The nanobody covered a surface of a Bacteroidales acylphosphatase where a helix lies alongside a set of β-strands. The helix offered a tryptophan and a patch of aliphatic side chains, while the strands presented hydrophobic residues flanked by glutamates, with backbone groups available for hydrogen bonding. Every structure and binding outcome described here came from computational prediction, and none was measured.

Target sequence: MKSVAITVKGRVQGVGYRFFILRHAKELGVKGFVKNLTNGDVYIEATGTPEQIDTLVKHCWSGPISSIVKEVIVEDSPNAHSSLFAIIS

Starting nanobody: EVQLVESGGGVVQPGGSLRLSCAASGFTFSYNAMYWYRQAAGIERELIATINPFGRTDYVDSVKGRFTISRDNSENTMYLQMNSLRAEDTGLYYCARPAAGPDNLGYWGQGTLVTVSS

Modelled complex:
């Protein structure tokens, strides 16, 4: 199991990005959350197998059709999650 | 801890070529975009090239067609091939990775010096 913090920059708020991430995280079985930040970024914390996290990161770079993803920044996180993946505020 | 170590700088004649390397450790290189910056004397650091994990690249206009950014995810290494070098390319070249989270401080190497002079 591996935990990561992910920051996504670009045109990523108001374009369905959080719902796109939620859907893929639930399909993968990844635990954690996604939220909008006040600076316009999307922030994710995720816990899963290395393979699940690899796949989630690929989806973060893709984004939904209305989005423009300029950056995905991934760091190891000490915060392990066990709850079903959710959008939070 | 994140470490970025640049190498390959040197002195070269105008029109010459150099290849810079950036060895990365302390993070999952294959997840992250990587950047090259340069800094000439008296000027702020300038972003000159980016590469995402899938090989998509972007360049500032002044280096398009002359510089090529590349990466080898299996070796945790990024490269900058610099061709047709000009005097204005002289400067300290840094590799960089942006930081996550609300304190968006980047991670930087110490830089490698490129001097283009006759």
């Amino acid at each position: 199991m591996k935990s990561v913090a992910i920051t996504v920059k670009g045109r990523v708020q108001g374009v369905g990005y959080r719902f796109f991430i939620l859907r893929h995280a639930k399909e993968l079985g990844v635990k954690g959350f996604v939220k909008n930040l006040t600076n316009g970024d999307v922030y994710i914390e995720a816990t899963g197998t290395p393979e699940q996290i690899d796949t989630l990161v690929k989806h973060c770079w893709s984004g939904p059709i209305s989005s423009i993803v300029k950056e995905v920044i991934v760091e190891d996180s000490p915060n392990a999650h066990s709850s079903l993946f959710a959008i939070i505020s | 801890e994140v470490q970025l170590v640049e190498s390959g700088g040197g002195v070269v004649q105008p029109g010459g070529s150099l290849r810079l390397s950036c060895a990365a450790s302390g993070f999952t290189f294959s997840y992250n975009a990587m950047y090259w910056y340069r800094q000439a004397a008296g000027i702020e650091r300038e972003l000159i090239a980016t590469i995402n994990p899938f090989g998509r690249t972007d360049y500032v206009d002044s280096v398009k067609g002359r510089f090529t950014i590349s990466r080898d995810n299996s070796e945790n290494t990024m490269y900058l091939q610099m061709n047709s070098l000009r005097a204005e390319d002289t400067g300290l070249y840094y590799c960089a990775r942006p930081a996550a989270g609300p304190d968006n401080l980047g991670y930087w190497g110490q830089g490698t010096l490129v001097t283009v002079s006759s």

At the outset, Y31 in the binder's CDR1 lay against target I53, D54, V57 and V74, and binder A33, N52, P53 and F54 gathered around target W61. Along the strands, binder Y35 hydrogen-bonded to target E71, while CDR3 reached target T7, I73 and E75.

## Trial 1: Position 106

The CDR3 change G106->F raised predicted affinity greatly and became part of the baseline, the best design so far, on which each next trial was built. Neither glycine nor phenylalanine made steady contact with the target, and the backbone hydrogen bond from binder A100 to target E75 was lost. The contacts therefore did not explain the gain, although replacing a flexible glycine may have helped organize the loop.

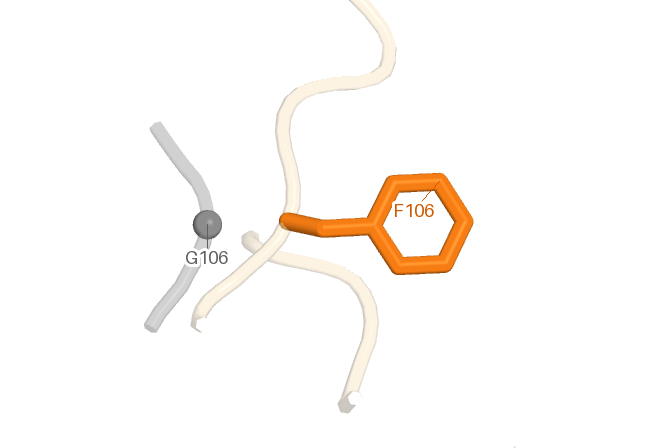
G106->F, with the old residue in gray and the new in orange; target residues, blue in the close-ups, are too distant to appear here. Dashes in these pictures mark polar contacts in a single prediction; the text counts only contacts that most of the models share.

## Trial 2: Aromatics in CDR3

With A99->W, A100->Y and G101->W, computed binding went down sharply. The two alanines had only grazed the target's strands, and the glycine backbone had hydrogen-bonded to target K9. The variant could not be placed reliably on the target, so there were no new contacts to interpret. Three consecutive large rings may have been more than the loop could accommodate, and they were discarded.

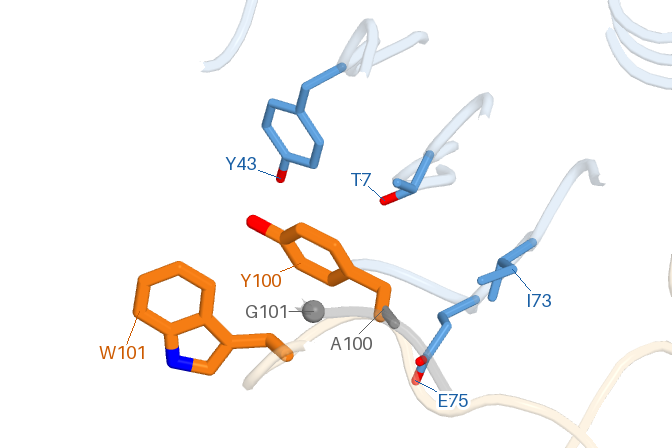
A100->Y and G101->W beside target T7, Y43, I73 and E75.

## Trial 3: Positions 32, 33 and 98

Combining N32->V and A33->R in CDR1 with P98->N in CDR3 lowered predicted affinity, so the baseline stood. Valine lost the asparagine's hydrogen bond to the backbone of target V74 and scarcely reached that residue. Arginine kept alanine's contact with target W61 and added a salt bridge to E71. At 98, asparagine still lay against target I73 but exchanged proline's packing on E71 for a hydrogen bond. Binder Y35 also stopped packing against that glutamate, and new hydrogen bonds elsewhere did not rescue the combination.

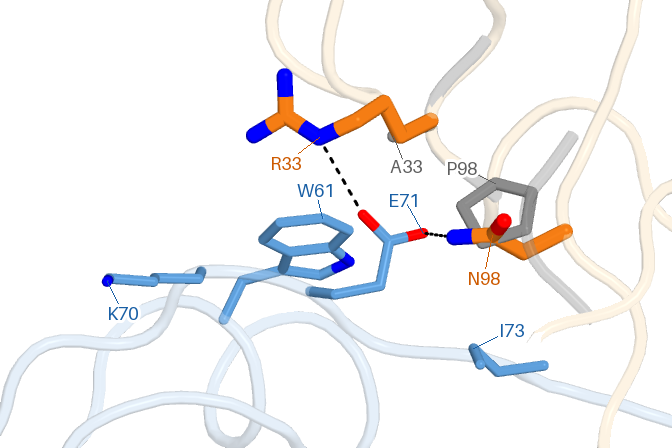
A33->R and P98->N with target W61, K70, E71 and I73.

## Trial 4: Arginine at 33

A33->R alone left computed binding essentially unchanged and was not kept. The arginine again touched target W61 and paired with E71, and it also hydrogen-bonded to the backbone of target K70. The cost of desolvating and ordering a long charged side chain may have cancelled these additions. The previous trial's loss thus probably involved position 32, position 98 or the combination.

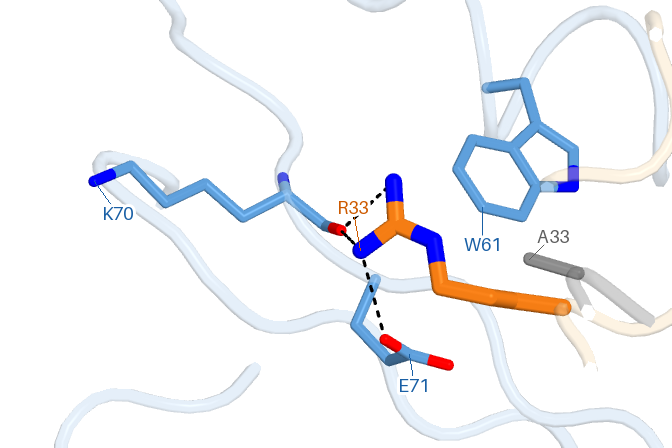
A33->R near target W61, K70 and E71.

## Trial 5: Charges in CDR3

R97->K with A100->D made predicted affinity fall, and neither was retained. Lysine preserved arginine's salt bridge to target E75. Where alanine had made only glancing contact, aspartate hydrogen-bonded to target T7 and, through its backbone, to E75. It also put a negative charge close to that glutamate, a plausible penalty, though the lysine could have contributed too. Binder P98 meanwhile lost its packing against target E71.

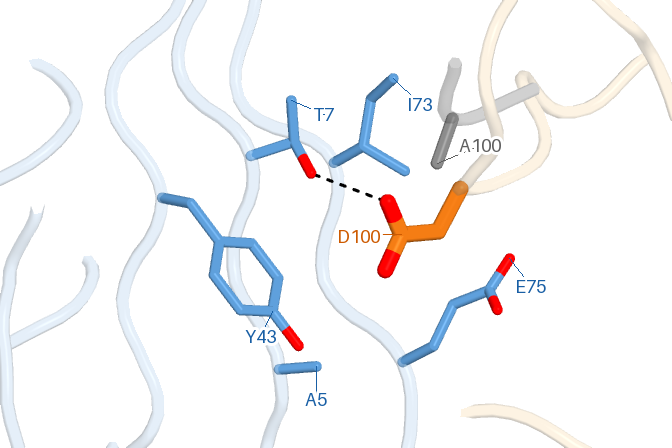
A100->D among target A5, T7, Y43, I73 and E75.

## Trial 6: Positions 31, 32 and 58

After Y31->W and N32->Y in CDR1 and D58->K in CDR2, computed binding went up, and all three entered the baseline. Tryptophan retained the contacts with target I53, V57 and V74 and a hydrogen bond to D54, giving up the bond to K2 while its backbone bonded to W61. Tyrosine at 32 kept the hydrogen bond to the target V74 backbone and added packing against I73. Binder position 58 had no steady contact before or after, and binder R97 lost its salt bridge. Broader hydrophobic coverage by CDR1 was a reasonable explanation, but no single change could be credited.

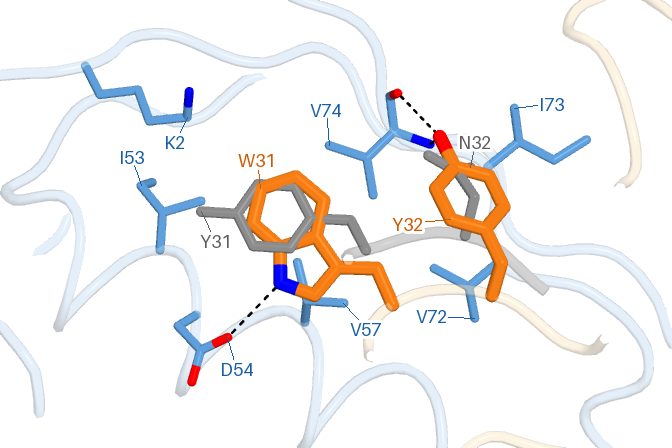
Y31->W and N32->Y against target I53, D54, V57, I73 and V74.

## Trial 7: Positions 53 and 54

The CDR2 pair P53->I and F54->W made no appreciable difference to predicted affinity, and the baseline stayed. Both new side chains rested on target W61, as their predecessors had. The phenylalanine's contact with target K58 disappeared, while binder W31 picked up packing against target K2 and D54. Extra bulk here seemed to redistribute contacts without net benefit.

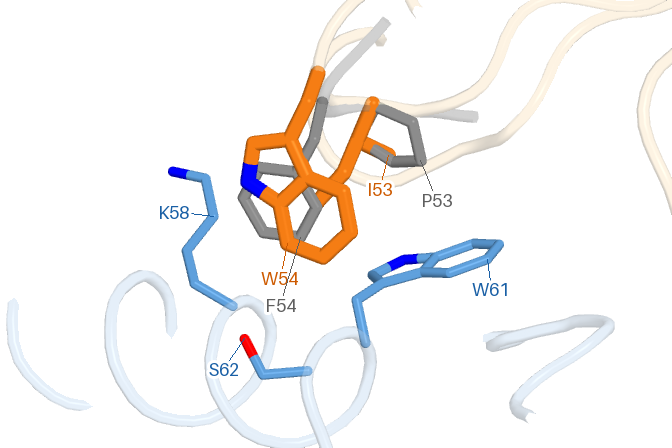
P53->I and F54->W beside target K58, W61 and S62.

## Trial 8: Small polar side chains

W31->T, Y32->N and P98->S together sent computed binding far down and were dropped. The old residues had covered target I53, V57, E71, I73 and V74, spanning helix and strand. No trustworthy bound arrangement emerged for the variant. The likeliest reading was that too much nonpolar contact had been removed at once.

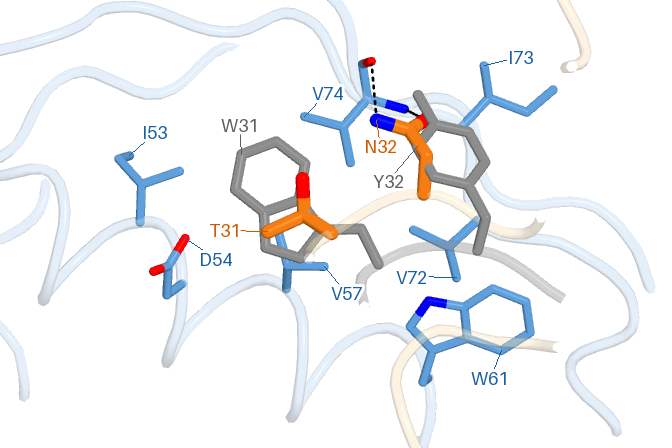
W31->T and Y32->N with target I53, D54, V57, W61, I73 and V74.

## Trial 9: A change in each loop

With S30->P in CDR1, P53->M in CDR2 and A100->S in CDR3, predicted affinity fell steeply, leaving the baseline in place. Position 30 lost a faint contact with target D54. Yet methionine reached target V57 and K58 as well as W61, and serine replaced alanine's packing on target E75 with two hydrogen bonds. These contacts did not account for so large a loss. Proline may have strained CDR1, but it was not tested alone.

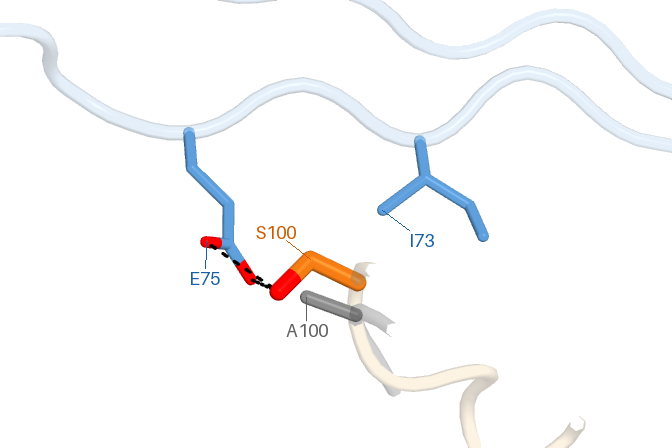
A100->S next to target I73 and E75.

## Trial 10: Positions 31, 32 and 104

The changes W31->Y, Y32->T and N104->G brought computed binding down and were set aside. Tyrosine at 31 occupied the same hydrophobic patch as tryptophan and hydrogen-bonded to target K2 and D54, and binder R97 regained its salt bridge. Threonine at 32, however, kept neither the packing on target I73 nor the bond to the V74 backbone. That was the most visible deficit, although glycine at 104, a CDR3 position without steady target contact in either form, could have loosened its loop.

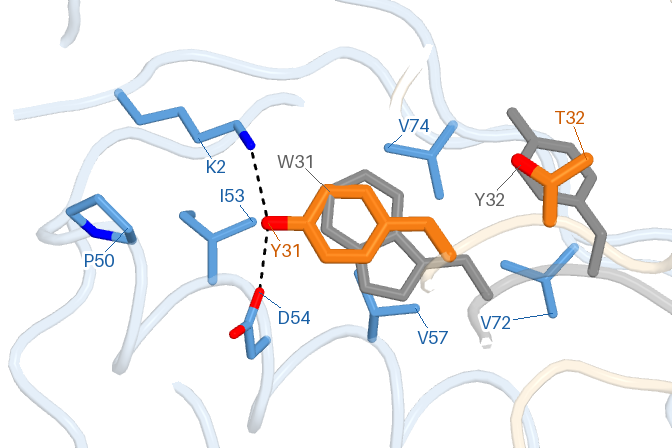
W31->Y and Y32->T near target K2, I53, D54, V57 and V74.

## Trial 11: Positions 31 and 32

When W31->Y was paired with Y32->I, predicted affinity rose, giving a new baseline. Tyrosine at 31 covered target I53, D54, V57 and V74. Isoleucine could not make the old side-chain hydrogen bond, but it packed against both I73 and V74 of the target. The binder also recovered two links to target E75, the R97 salt bridge and the A100 backbone hydrogen bond. The contrast with trial 10 suggested that hydrophobic reach at 32 mattered, with the caveat that the two designs also differed at 104.

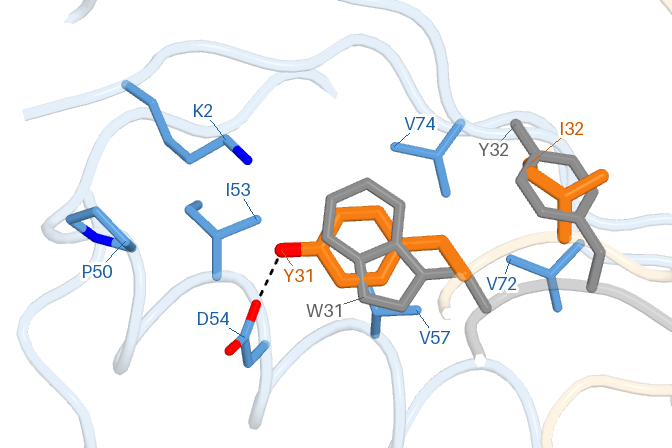
W31->Y and Y32->I near target K2, I53, D54, V57 and V74.

## Trial 12: Positions 32, 98 and 100

I32->T, P98->G and A100->V lowered predicted affinity and were not carried forward. Threonine again lost touch with the target, glycine only brushed the target E71 and I73 that proline had covered, and binder Y31 lost its backbone bond to target W61. Valine, by contrast, extended alanine's contact with target E75 to A5, I73 and V74, and CDR3 gained several hydrogen bonds. Any benefit there was apparently outweighed by the losses at 32 and 98.

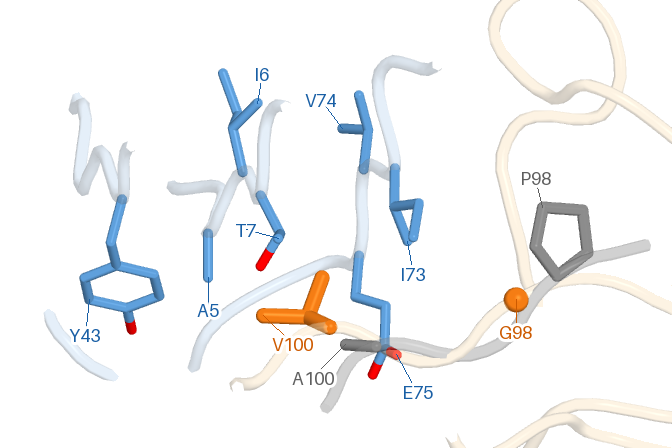
A100->V and P98->G with target A5, I6, T7, I73, V74 and E75.

## Trial 13: Positions 35 and 97

Following Y35->K and R97->H, computed binding went down by a wide margin, and the baseline held. Lysine turned the CDR1 hydrogen bond to target E71 into a salt bridge, whereas histidine lost arginine's bridge to E75 and found no steady partner. Binder Y31, I32 and A100 each lost a contact as well. The pair seemed to unsettle the wider interface, though their individual roles could not be separated.

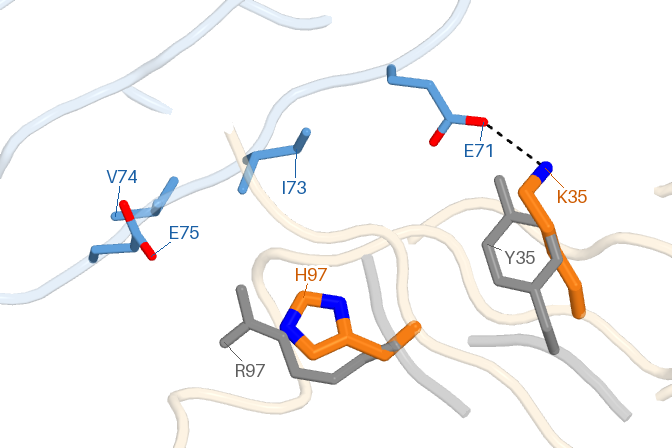
Y35->K and R97->H along target E71, I73, V74 and E75.

## Trial 14: Leucine at 33

A33->L caused predicted affinity to fall, so alanine stayed. Leucine kept the contact with target W61 and reached E71, while neighboring binder I32 came away from target I73. Arginine had been tolerated here in an earlier baseline, so size alone was an unlikely cause. Leucine may have crowded the glutamate without offering a compensating charge.

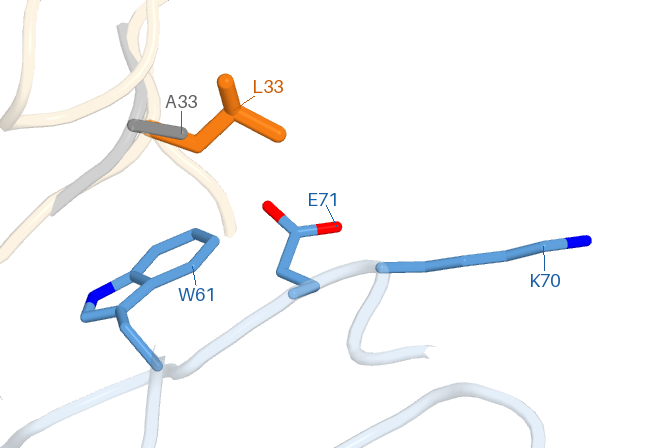
A33->L near target W61, K70 and E71.

## Trial 15: Isoleucine at 100

With the single change A100->I, computed binding went up, and the variant became the baseline. Isoleucine preserved alanine's packing and backbone hydrogen bond at target E75 and spread onto A5, I6 and I73. Binder R97 traded its salt bridge for a hydrogen bond to the target V74 backbone, and binder D103 paired with target K9, albeit near the like-charged D41. The branched hydrocarbon appeared to cover a nonpolar stretch of the sheet that alanine was too short to reach.

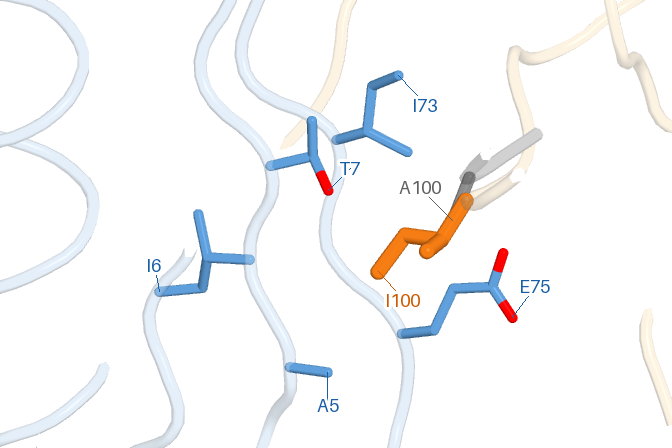
A100->I against target A5, I6, T7, I73 and E75.

## Trial 16: Lysine at 100

I100->K lowered predicted affinity and was rejected. Lysine held on to target E75 but gave up A5, I6 and I73. Binder R97 switched back to its salt bridge, and binder Y107 lost its hydrogen bond and packing with target E75. Despite the nearby glutamate, this position seemed better served by hydrophobic packing than by positive charge.

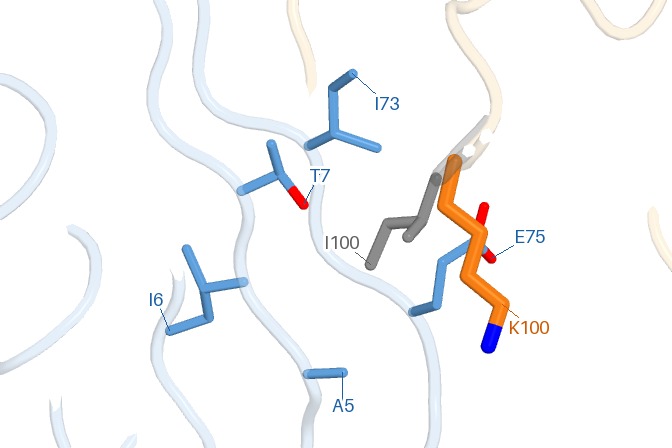
I100->K against target A5, I6, T7, I73 and E75.

## Trial 17: Arginine at 98

After P98->R, computed binding stayed about level, and proline was retained. Arginine maintained the packing on target E71 and I73 and added a salt bridge to E71, but it also lay against the positively charged target K9. Attraction and repulsion may have roughly cancelled. The proline ring itself appeared dispensable when its packing was preserved.

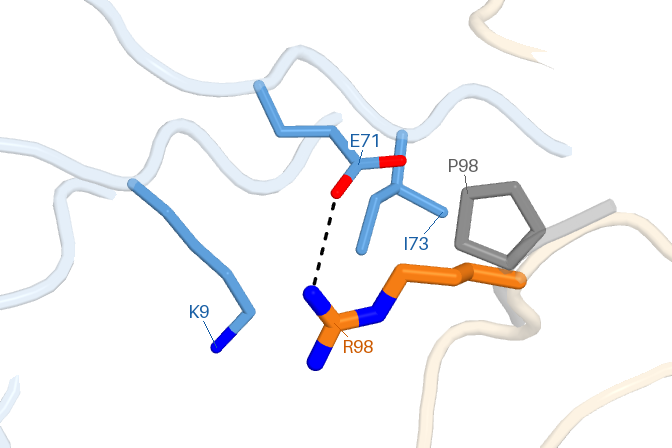
P98->R with target K9, E71 and I73.

The best design overall came from trial 15. It carried N32->I, D58->K, A100->I and G106->F, with a confidently modelled interface and a predicted affinity far above that of the start.

Final nanobody: EVQLVESGGGVVQPGGSLRLSCAASGFTFSYIAMYWYRQAAGIERELIATINPFGRTKYVDSVKGRFTISRDNSENTMYLQMNSLRAEDTGLYYCARPAIGPDNLFYWGQGTLVTVSS

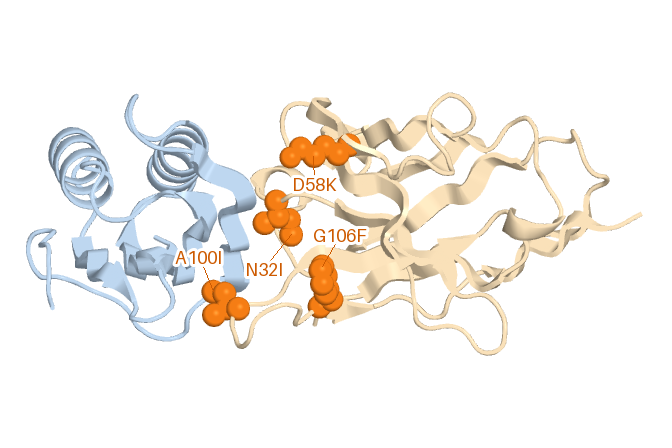
The final complex, with the target in pale blue, the binder in pale orange and the side chains that differ from the start as orange spheres.

Against this target, the predictions favored hydrophobic coverage of both helix and strands. That meant an aromatic residue at binder position 31 over target I53, V57 and V74, a side chain at 32 able to pack on target I73, as isoleucine and tyrosine did, and isoleucine at 100 across target A5, I6 and I73. Position 98 did best when it covered target E71 and I73, and the original residues around target W61 were sufficient. The predictions also favored keeping binder Y35 and R97 as polar partners for the target strand, and phenylalanine at 106, although it made no steady contact.

They disfavored a run of bulky aromatics at 99 to 101, charge at 100, leucine at 33, and combinations that put small or short polar residues at 31, 32 or 98. Added salt bridges to target E71 brought no predicted gain, and extra hydrogen bonds were a poor guide to computed binding when packing was lost elsewhere.